Interviewer: The target is a Xenorhabdus integrating conjugative element protein of the PFL_4669 family: MSDIGEKTAPPPRLRAGVLKSSLNIELHTYYAIRLWEGRRREEMTNPRKFSDILGMPQVIKRAGTISADSAADNPYADVWLVKLEQTLDAASANLQQSITTLQDTLTSLPEHVTLSSVSSVEPLNIGVYSHSPLGYRCVWLLVGYDQLAMKTFQAFHYGLISRSERDASLHNGSHAIRQVWRP

The starting minibinder is: SRRRRAFPRAWRRRVREIARQVLREAARNGDDDDDDGDDLIMAFLMALAKQNPELFQALIAQYGDDAFYYLLQ

The two are predicted to dock like this:
Amino acid sequence: MSDIGEKTAPPPRLRAGVLKSSLNIELHTYYAIRLWEGRRREEMTNPRKFSDILGMPQVIKRAGTISADSAADNPYADVWLVKLEQTLDAASANLQQSITTLQDTLTSLPEHVTLSSVSSVEPLNIGVYSHSPLGYRCVWLLVGYDQLAMKTFQAFHYGLISRSERDASLHNGSHAIRQVWRP
Amino acid sequence: SRRRRAFPRAWRRRVREIARQVLREAARNGDDDDDDGDDLIMAFLMALAKQNPELFQALIAQYGDDAFYYLLQ
């Protein structure tokens, strides 16, 4: 019987010295939760194409891998880093503009109007960890989209924007994020 | 033979410049649909081979197997 010697070094489940993230977020809207979860690959006949939309955990992992490999002088990682940075910059700018426009709409109300928060679902509580700043930038982008969606529904609920304007706001934001999430 | 050599800083900068070119051209042509990473890497390699054949050969010689690694992650 020699099983005892085979268990002298337990496998590490978590690295010592790796700090658990204290970042916890709440996602309130179905639209943001869908982007967090991503979409499963549809049955496609072209195995060289990846048409699925990655979920946020996968995006965070890719951002970390790309960042580390670019620092280690991998030129393909440099290509992906350029894409990730450019799409993040574009999406962040787009989202900020949309949020500003809706905030202006929501604050131009008559004196006696008090708007309550709009919540359609129980918030999803998520602990987030990223090895890279770019991973956290992706998280902030999604949190910002959740905020945009809440403002959009609030404005629509109170008749400040039309159904078409609501749908355009939600689509514009999700489209910008999908450009970042695309592999 | 055990480790890859770092590319000159100028070559790394050129890689990034060509990647930016490829992304700008894709956006101008209206290719912002469901394109995936295969299209980016192939367009990058084609542009690199055309614009800097010496760098292209060095990339393939040293990192040739890595081209699709990130698509499998």

Designer: Every structure and binding effect here is computed, not measured.

Interviewer: Briefly: binder Ala6 to Gln with Leu23 to Phe, and binding?

Designer: The pair is predicted to impair it. Ala6 grazes target Asp73, while Leu23, in helix 1, rests against target Val82 and Lys83. The variant has no reliable placement. The ring may crowd that patch, but either substitution could be responsible.

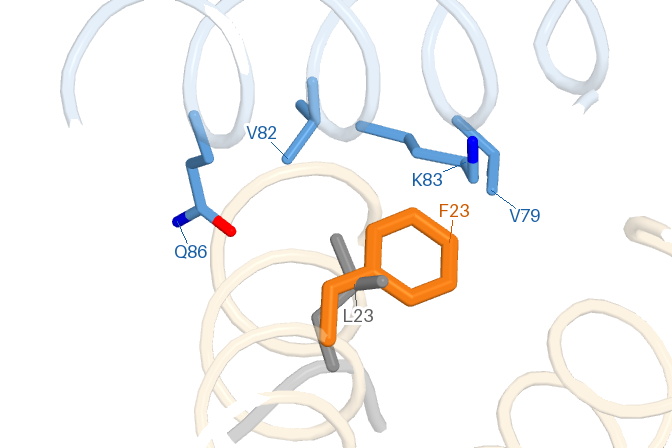
Leu23 to Phe, with the old side chain gray, the new one orange, and target Val79, Val82, Lys83 and Gln86 blue. Only one of the repeated predictions is pictured each time, with dashes for its possible hydrogen bonds; the description keeps to bonds found in a majority of the models.

Interviewer: How does Arg12 to Leu alter the interaction?

Designer: The modelled interaction is diminished. From helix 1, Arg12 forms salt bridges with target Asp73 and Asp78 and a hydrogen bond to the backbone of target Ser70. Leucine's side chain can do neither, which probably explains why no convincing complex emerges.

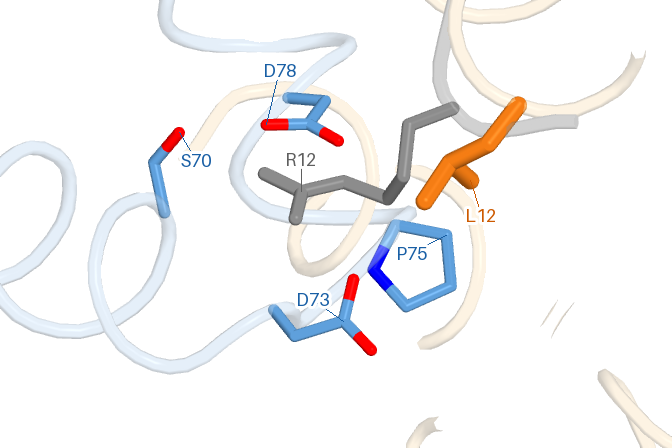
Arg12 to Leu, overlaid on the earlier pose, with target Ser70, Asp73, Pro75 and Asp78.

Interviewer: What does Ala19 to Val do to affinity?

Designer: Predicted affinity decreases. Ala19, also in helix 1, nestles against target Val79 and Val82, and with valine the binder's placement becomes uncertain. A branched side chain may not fit where the helices approach so closely.

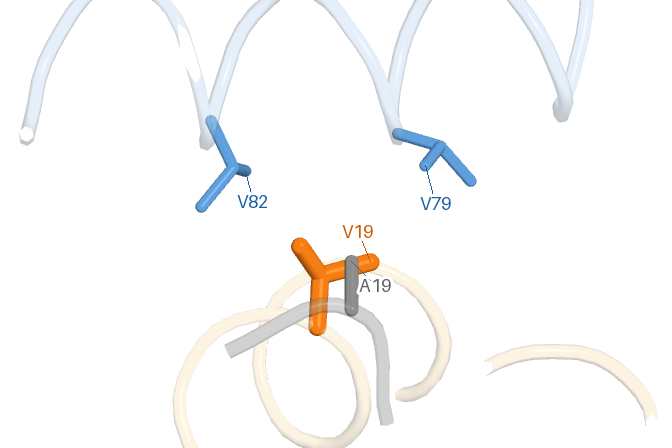
Ala19 to Val beside target Val79 and Val82.

Interviewer: Suppose the best design so far acquires Ile41 to Leu and Leu59 to Trp. Where would binding move?

Designer: Downward, the predictions suggest, so the starting design stays. Ile41 in helix 2 touches target Val79 and Trp80, and Leu59 in helix 3 touches target Pro75 and Tyr76. The variant gives no dependable complex. Both positions remain hydrophobic, so shape or size may be the trouble at either.

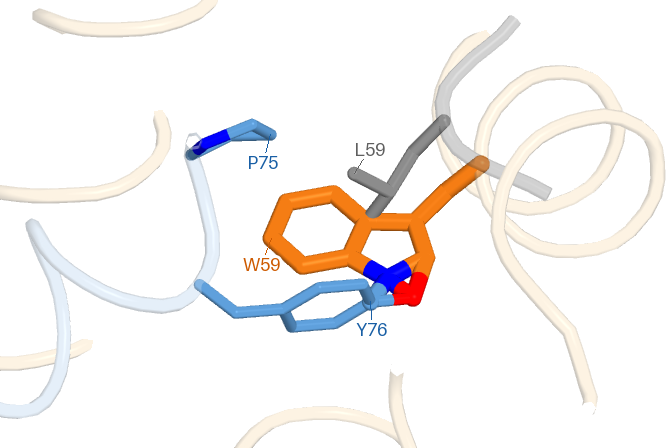
Leu59 to Trp beside target Pro75 and Tyr76.

Interviewer: Which direction does binding move with Leu40 to Phe and Tyr70 to Lys?

Designer: Upward in the prediction, and both carry forward. In helix 2, Phe40 keeps leucine's contacts with target Val79, Trp80 and Lys83, perhaps covering them more fully. Loop residue Tyr70 hydrogen-bonds to target Asp69 and lies against target Tyr76, Ala77 and Trp80, whereas Lys70 finds no lasting partner here. The binder also shifts, bringing its Gly64 and Phe68 to target Tyr76 and losing contacts with target Asn74. Neither substitution can take the credit alone.

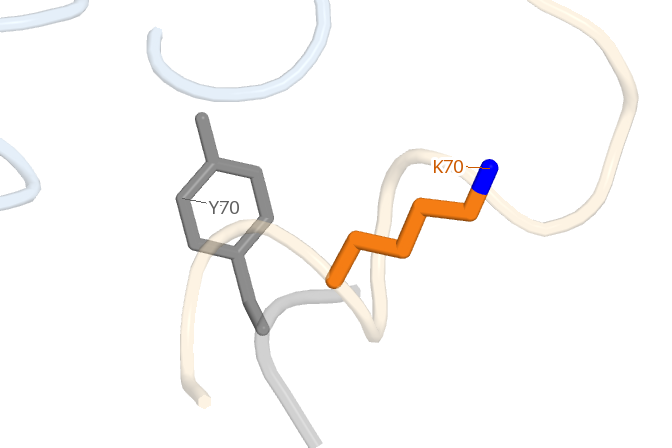
Tyr70 to Lys, with the old binder overlaid on the new pose.

Interviewer: How does Ala6 to Arg with Arg12 to Ile compare with the best design so far?

Designer: It is expected to underperform. Arg6 loses alanine's faint touch on target Asp73, and Ile12 only brushes target Asp78, without the salt bridges or hydrogen bond. That echoes the leucine result at position 12, though Arg6 may contribute.

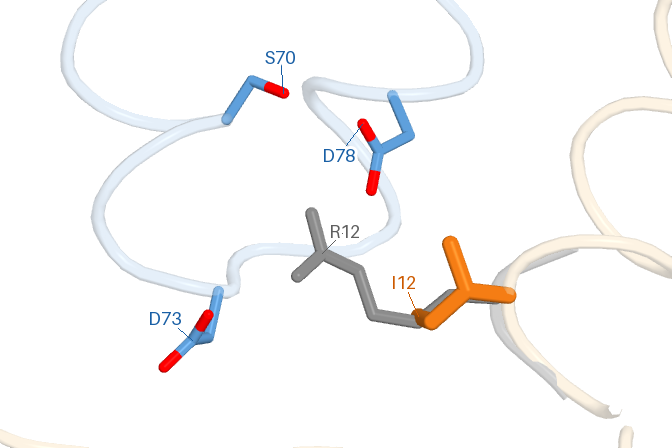
Arg12 to Ile beside target Ser70, Asp73 and Asp78.

Interviewer: Briefly: Asp35 to Leu, and binding?

Designer: It improves predicted binding and is kept. This loop position trades a backbone hydrogen bond to target Arg182 for a glancing contact with target Lys83, and binder Asp36 leaves target Phe50. These contacts don't explain the gain.

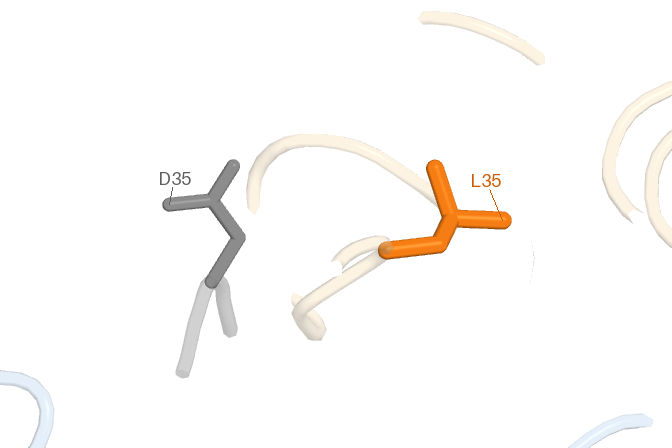
Asp35 to Leu, with the old binder overlaid on the new pose.

Interviewer: How do Ala19 to Tyr and Leu23 to Tyr alter the interaction?

Designer: The computed interaction is greatly diminished. Between them, Ala19 and Leu23 cover target Val79, Val82, Lys83 and Gln86, but the variant cannot be placed with confidence. Every variant with larger residues here has fared worse, suggesting limited room along this face of helix 1.

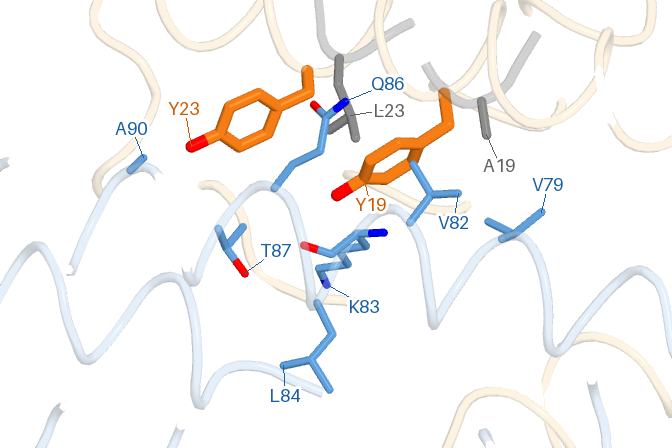
Ala19 to Tyr and Leu23 to Tyr, with target residues including Val79, Val82, Lys83 and Gln86.

Interviewer: Evaluate the effect of Arg3 to Gln on affinity.

Designer: No discernible effect is predicted, and it isn't kept. Neither residue holds on to the target from this loop position.

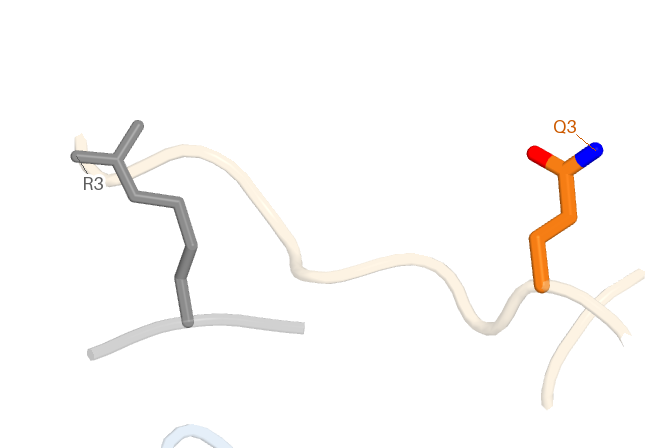
Arg3 to Gln, with the old binder overlaid on the new pose.

Interviewer: If the best design so far acquires Phe40 to Trp and Phe44 to Tyr, where would binding move?

Designer: Most likely downward, by prediction. Both helix 2 positions keep their partners: target Val79, Trp80 and Lys83 for position 40, and target Val79 for position 44. Hydrogen bonds even appear elsewhere, to target Ser70 and Lys83, so the contacts leave the decline unexplained.

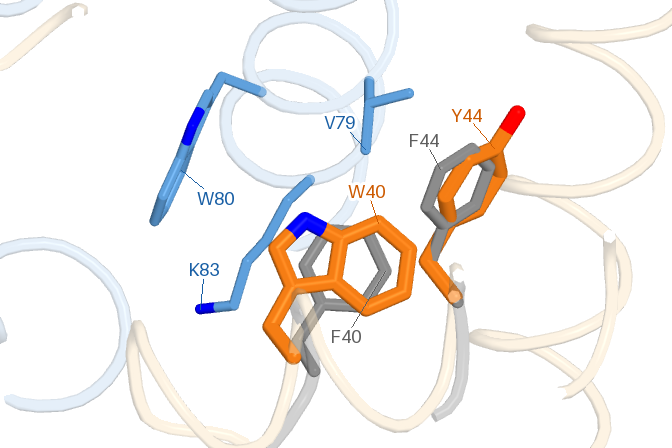
Phe40 to Trp and Phe44 to Tyr beside target Val79, Trp80 and Lys83.

Interviewer: Which direction does binding move with Ser1 to Asp?

Designer: Predicted binding stays flat, so serine remains. The binder's first residue has no stable contact with the target in either form.

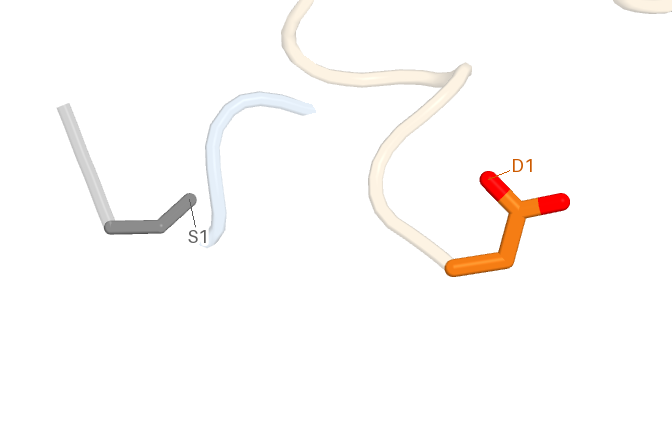
Ser1 to Asp, with the old binder overlaid on the new pose.

Interviewer: How does Gln73 to Asn compare with the best design so far?

Designer: It is expected to match it, and glutamine stays. Neither amide engages the target consistently from the end of the chain.

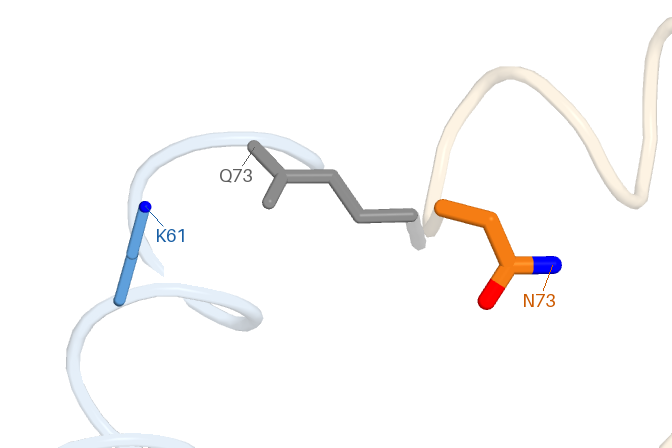
Gln73 to Asn, with target Lys61.

Interviewer: Briefly: Phe68 to Met, and binding?

Designer: It improves modelled binding and carries forward. Loop residue Phe68 lies against target Tyr76, Val79 and Trp80, with a backbone hydrogen bond to that tryptophan, yet Met68 makes no persistent contact. Elsewhere, binder Ile41 gains target Tyr76 and binder Tyr69 hydrogen-bonds to target Asp69, while binder Leu71 and Leu72 lose some packing. The benefit may come from this rearrangement.

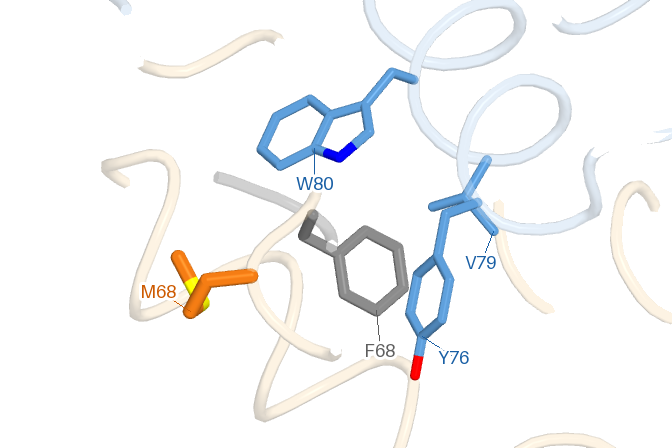
Phe68 to Met, with target Tyr76, Val79 and Trp80.

Interviewer: How do Val15 to Leu and Asp34 to Val alter the interaction?

Designer: The predicted interaction is enhanced, and both are kept. In helix 1, Leu15 skims target Pro75 and Val79 as valine does, but no longer Asp78. In the loop, Asp34's slight touch on target Arg182 becomes a backbone hydrogen bond from Val34, perhaps through a change in loop shape. Binder Ala6 also settles against target Asp73, while binder Ala19 leaves target Val79. This round cannot separate the two substitutions.

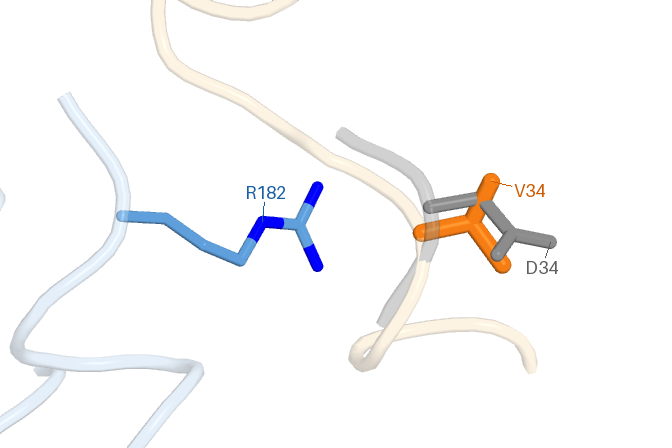
Asp34 to Val beside target Arg182.

Interviewer: What do Gly37 to Asn and Leu71 to Val do to affinity?

Designer: Nothing discernible in the prediction, so neither is kept. In helix 2, Gly37 hydrogen-bonds to the backbone of target Pro183. Asn37 does too, while also touching target Trp80 and hydrogen-bonding to target Lys83. Loop position 71 keeps target Trp80 and exchanges target Arg62 for Tyr76 and Ala77. Losses elsewhere, including binder Asp66's hydrogen bond to target Asn74, may offset the gains.

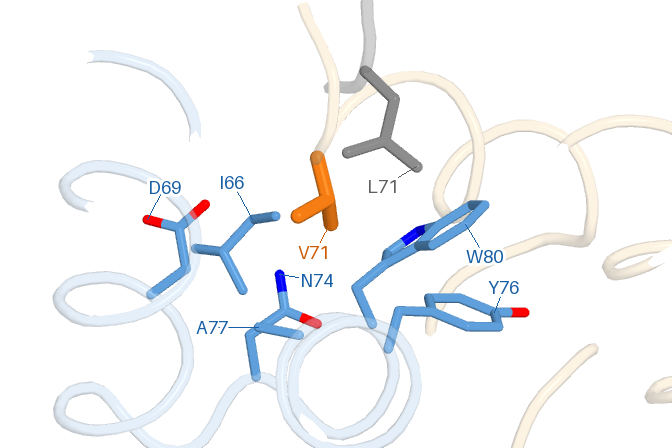
Leu71 to Val, with the old binder overlaid on the new pose near target Asp69, Tyr76, Ala77 and Trp80.

Interviewer: Which design is best overall?

Designer: The one combining Val15 to Leu, Asp34 to Val, Asp35 to Leu, Leu40 to Phe, Phe68 to Met and Tyr70 to Lys. It is predicted to bind far better than the start, with a confidently modelled interface.

Its sequence is: SRRRRAFPRAWRRRLREIARQVLREAARNGDDDVLDGDDFIMAFLMALAKQNPELFQALIAQYGDDAMYKLLQ

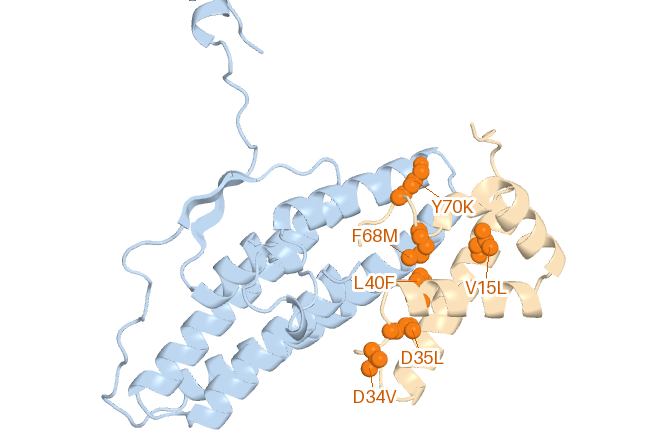
The final complex, with the target pale blue, the binder pale orange and the side chains that differ from the start as orange spheres.

Interviewer: What does this target want from a binder?

Designer: The predictions favor hydrophobic cover over target Pro75, Tyr76, Val79, Trp80 and Val82. The binder supplies it with a small Ala19, aliphatic Leu23, Ile41, Leu45 and Leu59, and aromatic Phe7, Phe40, Phe44 and Tyr63.

Around that patch, they favor positive charges facing the target's aspartates: binder Arg12 with Asp73 and Asp78, binder Arg16 with Asp78 and, in the final design, binder Lys70 with Asp69. Binder Val34 and Gly37 add backbone hydrogen bonds to target Arg182 and Pro183. Leucine is preferred over aspartate at binder position 35, and methionine over phenylalanine at 68, apparently for indirect reasons.

The predictions argue against replacing binder Arg12 with a hydrophobic residue or enlarging Ala19. Extra bulk at binder position 23 or 59, or going beyond phenylalanine at 40 and 44, also looks unfavorable, though that evidence comes only from paired substitutions.